Designing a minibinder against a PRC-barrel domain protein from Devosia

An exposed β-strand poses a double chemical problem: its backbone needs hydrogen-bond partners in the proper register, while its side chains need surroundings that match their shape and polarity. Our target, a PRC-barrel domain-containing protein from Devosia, presents largely hydrophobic strands flanked by loops bearing charged residues. The binder is an 80-residue miniprotein with one strand and three helices.

Target sequence: MRKILVVAFVFCFWNGVVSAQEYDAPAIILTDANASIAVLGLTVEQTVGKEVFDADGVVLGTVMRVIGDDQDTPTGLVLSTGRGTTIVELADTELINNRIVLSTPAD

Starting binder: QRRRSYIFDENDPEFRRWQDDAVARARRDGLSDAELERRADAFFDRAFGEERGDPLVGSPAFRADHVEMLLRVVRKRLAQ

Predicted complex (target, then binder):
């Protein structure tokens, strides 16, 4: 069985802080090209390959996969960034002028 | 802090076969929650067998979360 491991970094800076090993709940890659992503008004096929922008208009990355709690319940986007791979929650996104925009400022 | 997320392809041939077998048995003869969970536990062992030495993958919490995901996938198909 093939699985993709995504490792996201949240830095605590300088003082030798050891990163705790934690994991997110497991997720399913949605592969039905015609499956609808209601929050964006797009299908999976239309969503893969789009860029995601933060609230300041800066590109965060490109959508590689749509993921969900099950095959019919999309919850997130796996992004390829210049520094690796990260996940954004669909609930934090919207489609504005044919762009996927993160509606909450990045921390 | 590093967070690990394992993401599964629903159309992986082995995963799809496991799903199909569980759904077919449940529709034909019924399948108790306990039996479905045993099937999911066995599949977890196959999927993560090579990572068994990893303290995270070997933890009961990790197993329980991933088994629950496997159950959600089969149950969603049965509800359709």
């Amino acid at each position: 069985m093939r699985k993709i491991l995504v490792v996201a970094f949240v830095f605590c800076f300088w003082n030798g802080v050891v990163s705790a090993q934690e994991y997110d709940a497991p997720a399913i890659i949605l592969t039905d090209a015609n499956a609808s992503i209601a929050v964006l008004g797009l299908t999976v096929e239309q969503t893969v390959g789009k860029e995601v922008f933060d609230a300041d208009g800066v590109v965060l990355g490109t959508v590689m996969r749509v993921i969900g709690d099950d095959q019919d319940t999309p919850t997130g986007l796996v992004l390829s960034t210049g520094r690796g791979t990260t996940i954004v929650e669909l609930a934090d996104t919207e489609l504005i002028n044919n762009r996927i925009v993160l509606s909450t400022p990045a921390d | 802090q590093r967070r690990r997320s394992y993401i599964f392809d629903e159309n992986d041939p082995e995963f799809r076969r496991w799903q199909d077998d569980a759904v077919a048995r449940a529709r034909r003869d019924g399948l108790s929650d306990a039996e479905l969970e045993r099937r999911a536990d066995a599949f977890f062992d196959r999927a993560f067998g090579e990572e068994r030495g990893d303290p995270l993958v070997g933890s009961p919490a990790f197993r329980a979360d991933h088994v629950e995901m496997l159950l959600r996938v089969v149950r969603k198909r049965l509800a359709q």

Every structure and binding outcome here comes from computation rather than experiment.

In the starting model, the binder's strand pairs with target segments I4 to V10 and E22 to I29. Binder helices 1 and 2 meet the target's N-terminus, and helix 3 runs from target Y23 and P26 toward the region of D69 to D72. Each variant is made from the running best and compared with it, and all mutations are in the binder.

1. The R4->M variant's predicted affinity is lower than that of the starting design. Binder R4 lies against target L5 and pairs its backbone with target E22 and D24. Methionine could in principle make the same backbone bonds, but the variant has no reliable modelled placement, so the cause of the loss stays open.

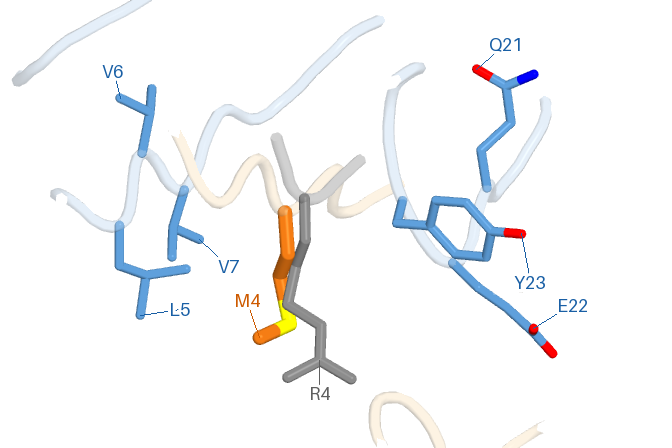
R4->M near target L5, E22 and Y23, with the old side chain gray, the new one orange and target residues blue. These views use one predicted model apiece and draw its polar contacts as dashes; the description keeps to bonds found in a majority of the models.

2. For S5->Q, the prediction is an improvement on the running best. Both residues pair with the backbone of target V6 and touch D24. Glutamine gives up serine's hydrogen bond to D24, but bonds to the backbone of target A25 and reaches I87. Its greater length probably fills this space better. The mutation is carried forward.

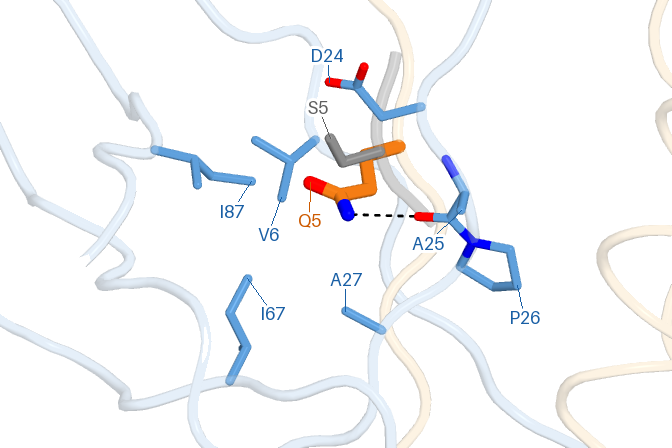
S5->Q among target V6, D24, A25 and I87.

3. When A47->L/G49->A is introduced, predicted binding improves. Like alanine, binder L47 touches target M1 and hydrogen-bonds through its backbone to target K3; position 49 makes no lasting target contact before or after. Leucine may cover the methionine more fully, or alanine may stiffen the loop, but neither is tested alone. Both are kept.

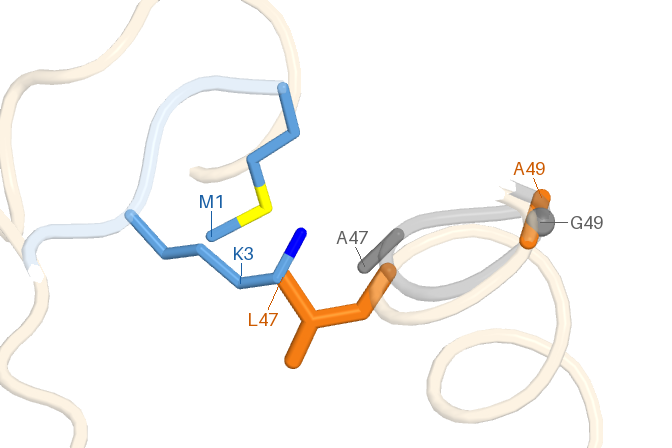
A47->L/G49->A with target M1 and K3.

4. Computed affinity for H66->Q shows a steep decline from the running best. Binder H66, in helix 3, rests against target P26, and with glutamine the complex cannot be modelled with confidence. Rings often stack well on proline, so the loss of that fit is a possible cause.

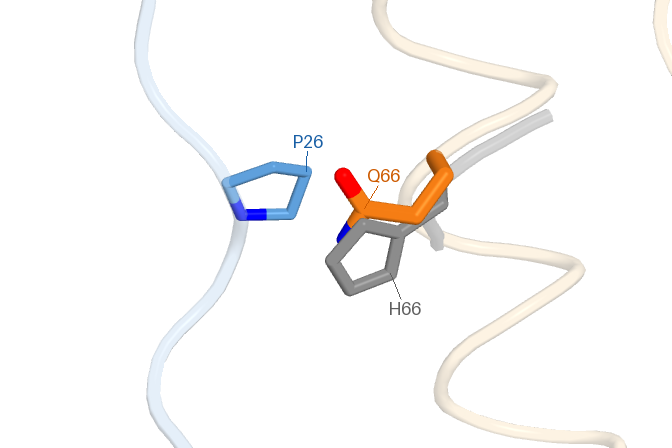
H66->Q overlaid on the earlier pose, beside target P26.

5. The H66->F variant's affinity is expected to be far lower than that of the running best. Phenylalanine still touches target P26, while nearby contacts rearrange: binder F62 gains P26, binder D65 gains A25, and binder L56 loses E22. A ring alone is evidently insufficient. Histidine's particular size and polarity may both matter, though the contacts do not explain so large a drop.

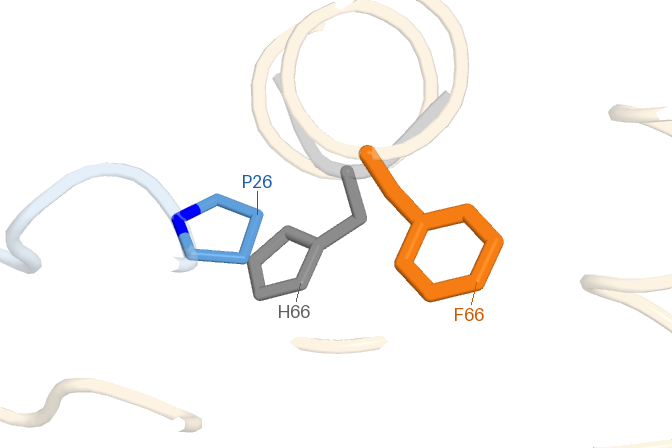
H66->F beside target P26.

6. For E51->Y/M69->Y, the prediction is a large regression. In the running best, binder E51 forms a salt bridge with target K3, and binder M69 lies across target P26 and I28. The variant has no dependable bound structure. One tyrosine removes a charge and the other puts a rigid ring in place of a flexible chain; either could be responsible.

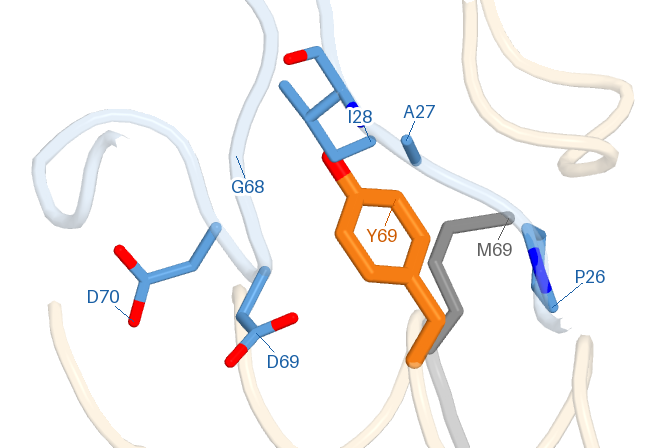
M69->Y overlaid on the earlier pose, near target P26, I28 and D69.

7. When R72->P is introduced, modelled binding declines sharply. Binder R72 lies along target D69 and hydrogen-bonds to its backbone. Proline cannot donate that bond and is also likely to distort helix 3, which may be why no convincing complex emerges.

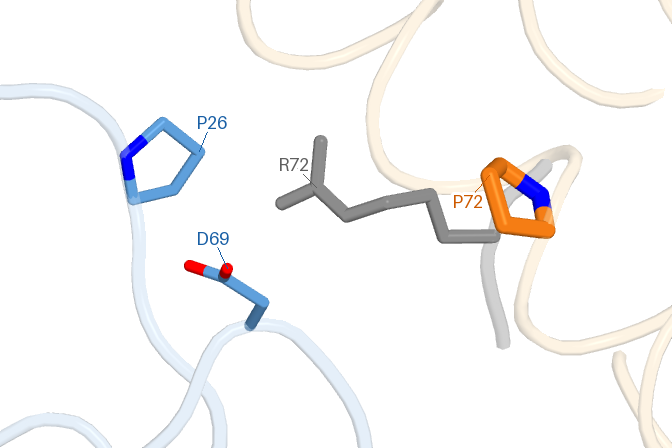
R72->P overlaid on the earlier pose, near target P26 and D69.

8. Computed affinity for Q5->V/F8->Q falls far below the running best, and the binder's placement becomes uncertain. Valine cannot make the side-chain bond from binder Q5 to target A25. Binder F8, whose backbone pairs with target A27 and I29, loses the ring that lies against target K3 and P26. The two effects cannot be separated.

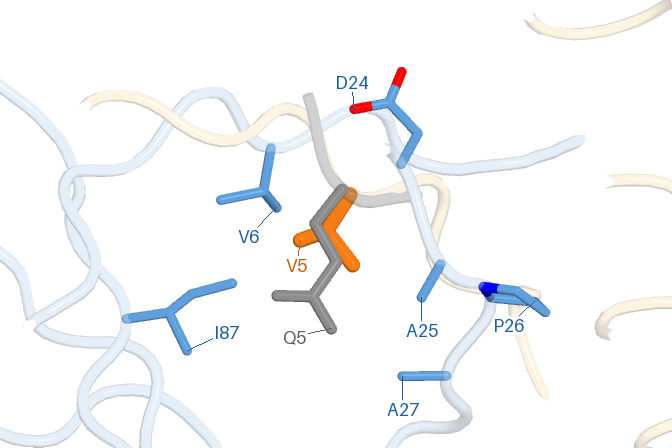
Q5->V among target V6, D24, A25 and I87.

9. The E10->Y variant's predicted affinity is about the same as that of the running best. Binder E10 touches target I28 and Q71 and hydrogen-bonds to T31; tyrosine retains only Q71. Among other shifts, binder K76 gains a salt bridge to target D72, perhaps offsetting the losses. The mutation is not kept.

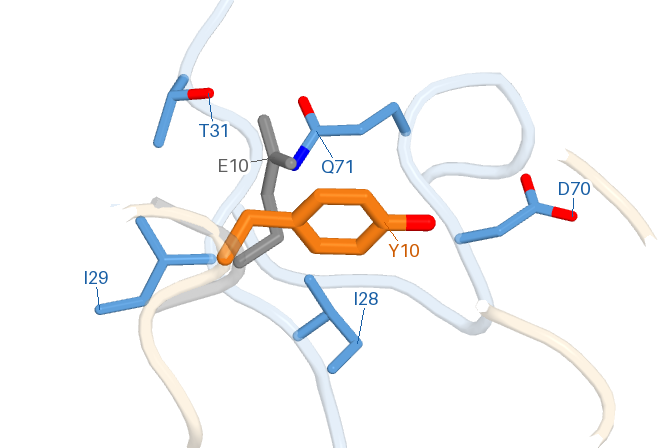
E10->Y near target I28, T31 and Q71.

10. For F43->Y, the prediction is essentially no change. Either ring in helix 2 contacts target M1, so the added hydroxyl seems to be accommodated without contributing. The running best retains F43.

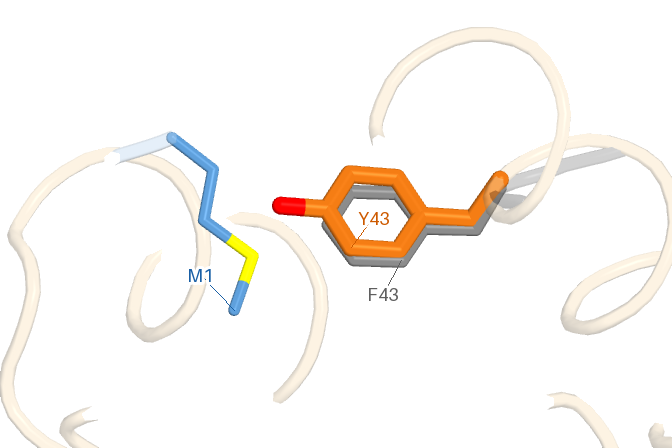
F43->Y beside target M1.

11. When E14->I is introduced, predicted binding drops steeply. Binder E14, in helix 1, touches target M1 and hydrogen-bonds to its backbone. Isoleucine has no polar group for that job, and the variant yields no trustworthy arrangement. The glutamate plausibly helps fix the end of the target chain.

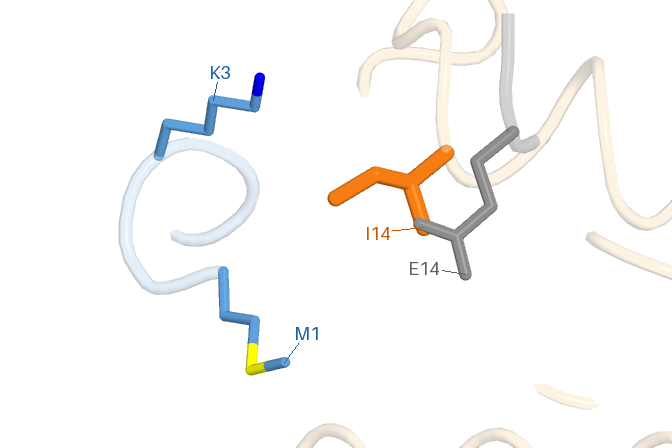
E14->I near target M1 and K3.

12. Computed affinity for F62->I shows a large decline. Binder F62 engages target Y23 through both packing and a backbone hydrogen bond, whereas the isoleucine variant cannot be placed reliably. Hydrophobicity alone appears inadequate: a branched aliphatic chain lacks the flat face that suits a tyrosine ring.

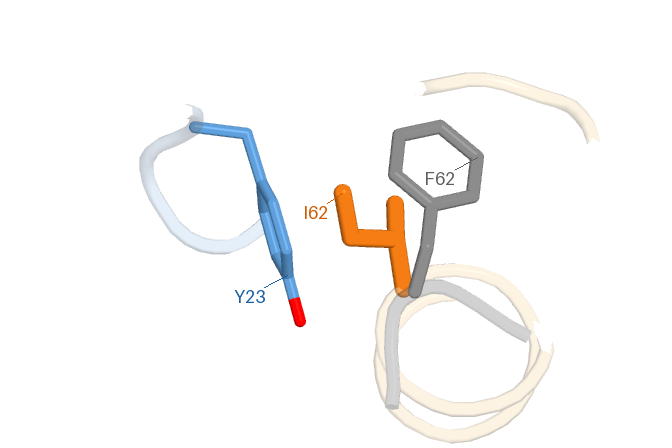
F62->I overlaid on the earlier pose, beside target Y23.

13. The F48->V variant's affinity is expected to roughly match that of the running best. Binder F48 leans on target K3, while the shorter valine has no persistent target partner. That packing seems dispensable, although new polar contacts from binder E10 and K76 to target Q71 and D72 may compensate. F48 stays.

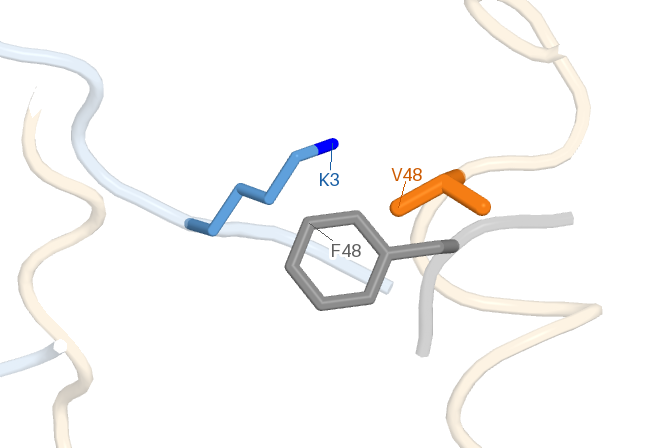
F48->V beside target K3.

14. For A61->I, the prediction is a severe regression. Binder A61 hydrogen-bonds to target Y23 through its backbone, which isoleucine also has, yet the variant gives no well-defined complex. A bulky, β-branched residue may crowd this part of helix 3 or disturb its geometry.

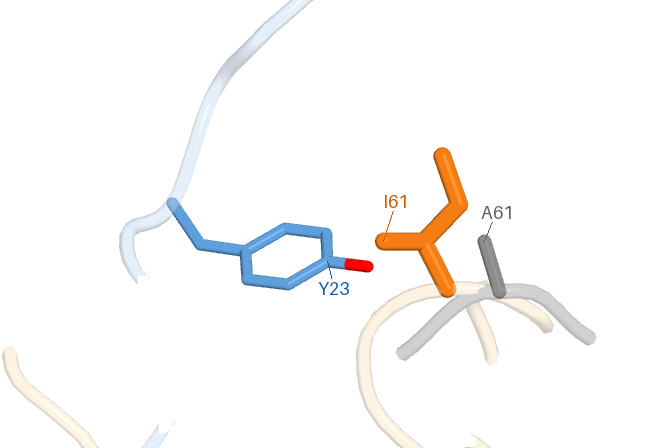
A61->I overlaid on the earlier pose, beside target Y23.

15. When E51->R is introduced, modelled binding declines greatly. The salt bridge to target K3 disappears, and arginine finds no stable partner on the target. Binder R3 also loses its backbone pairing with target A8. Together with variant 6, this suggests that a negative charge facing the lysine matters.

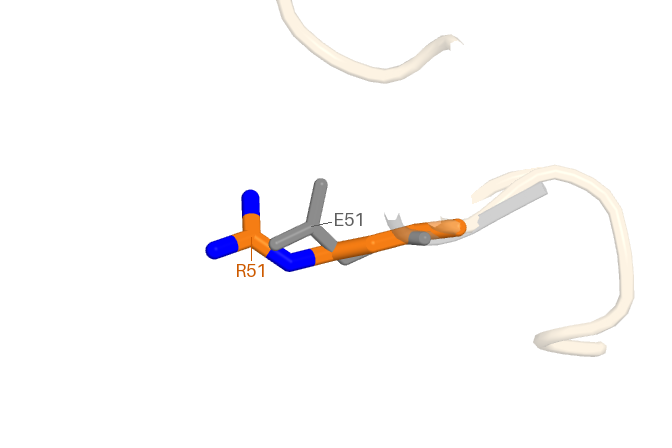
E51->R with the old binder overlaid on the new pose and no target residue close enough to draw.

16. Computed affinity for F15->A lies far below the running best. Binder F15 spans target M1 and I28, and with alanine no reliable binding mode is found. Removing the ring probably leaves a hydrophobic gap, at the interface or within the binder itself.

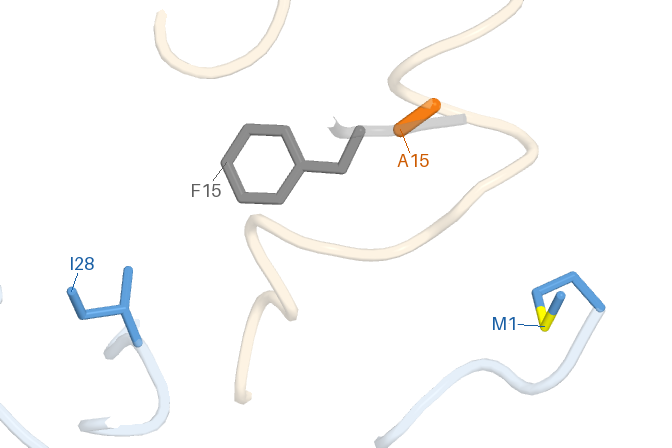
F15->A near target M1 and I28.

17. The R3->K variant's predicted affinity is about level with the running best. The binder's new lysine preserves backbone pairing with target A8 and the salt bridge to D24, while its packing moves from target V10 and Q21 to Y23 and D24. Either positive side chain seems to serve, and R3 is retained.

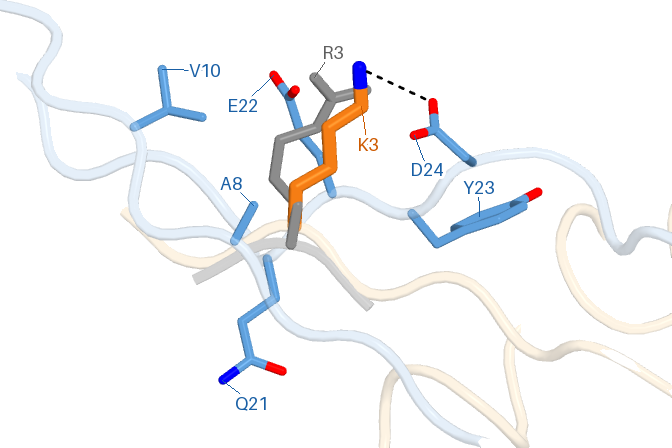
R3->K among target A8, V10, Y23 and D24.

18. For N11->E, the prediction is an improvement on the running best. Binder N11 hydrogen-bonds to target T31, whereas glutamate makes no sustained target contact. Elsewhere, salt bridges form from binder R3 to target E22 and from binder K76 to target D72, and binder F15 loses target I28. The gain may be indirect, but the contacts do not settle it: the K76 bridge also appears in variants 9 and 13 without a net benefit. The mutation is carried forward.

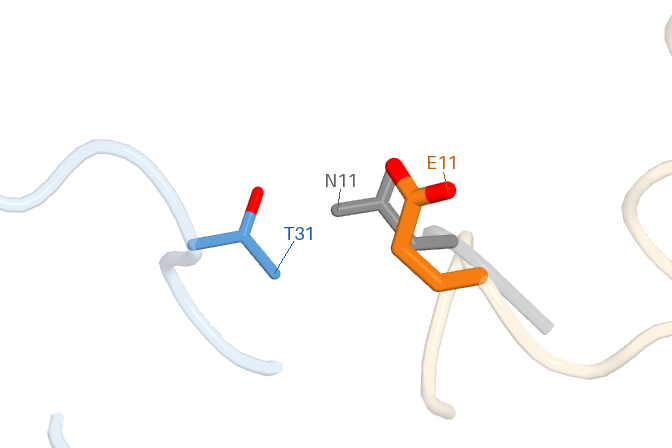
N11->E beside target T31.

19. When D65->Y is introduced, predicted binding weakens greatly. Binder D65 touches and hydrogen-bonds to target Y23, but its replacement holds no steady contact with the target. The binder shifts, losing the bonds from its A61 to target Y23 and from its R4 to target E22. A compact hydrogen-bond acceptor seems to fit where a large ring does not, and D65 stays.

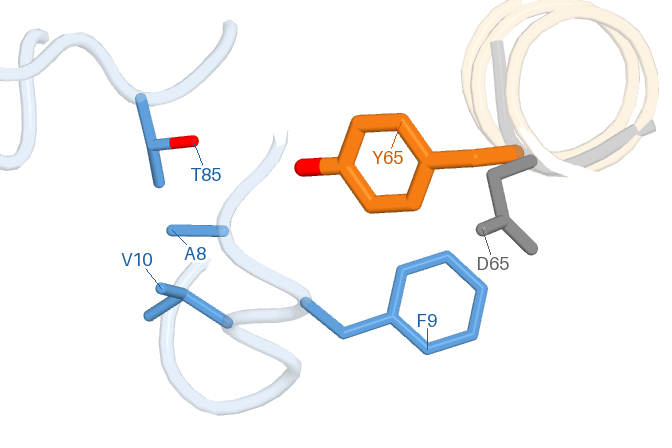
D65->Y with the old binder overlaid on the new pose, near target A8, F9, V10 and T85.

The best design overall is variant 18, which carries S5->Q/N11->E/A47->L/G49->A and is predicted to bind far better than the start.

Final binder: QRRRQYIFDEEDPEFRRWQDDAVARARRDGLSDAELERRADAFFDRLFAEERGDPLVGSPAFRADHVEMLLRVVRKRLAQ

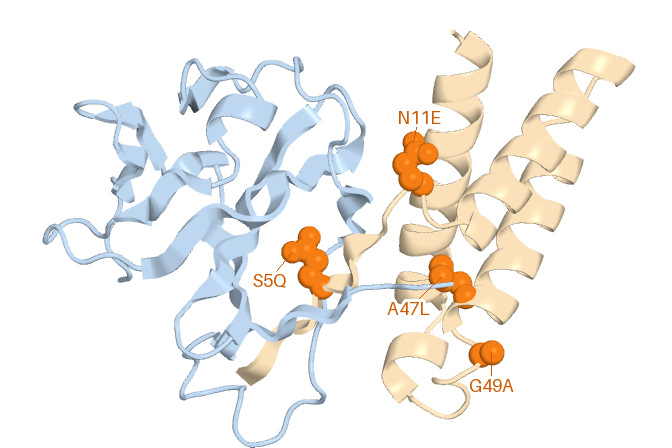
The final complex, with the target pale blue, the binder pale orange and side chains that differ from the start as orange spheres.

What does this target want from a binder? The predictions favor a strand that pairs with both target segments and carries side chains able to reach beyond them. On the binder, that means arginine or lysine at position 3 for target D24, arginine over methionine at 4, and glutamine over serine at 5 to reach target A25 and I87.

Around target M1 and K3, the models favor hydrophobic cover bordered by acids: binder F15, either phenylalanine or tyrosine at 43, E14 for the M1 backbone and E51 for the lysine. Binder L47 and A49 are favored as a pair, and E11 helps without a direct contact. Binder positions 10 and 48 tolerate the replacements tried.

Along helix 3, every mutation tried belongs to a variant with much weaker predicted binding. The preferred arrangement has small A61, aromatic F62 and hydrogen-bonding D65 around target Y23, with binder H66 on target P26 and binder R72 at the backbone of target D69. The predictions argue against added bulk beside target Y23, proline in this helix, removal of the rings at binder positions 15 and 62, and loss of the acids that face the target's N-terminus.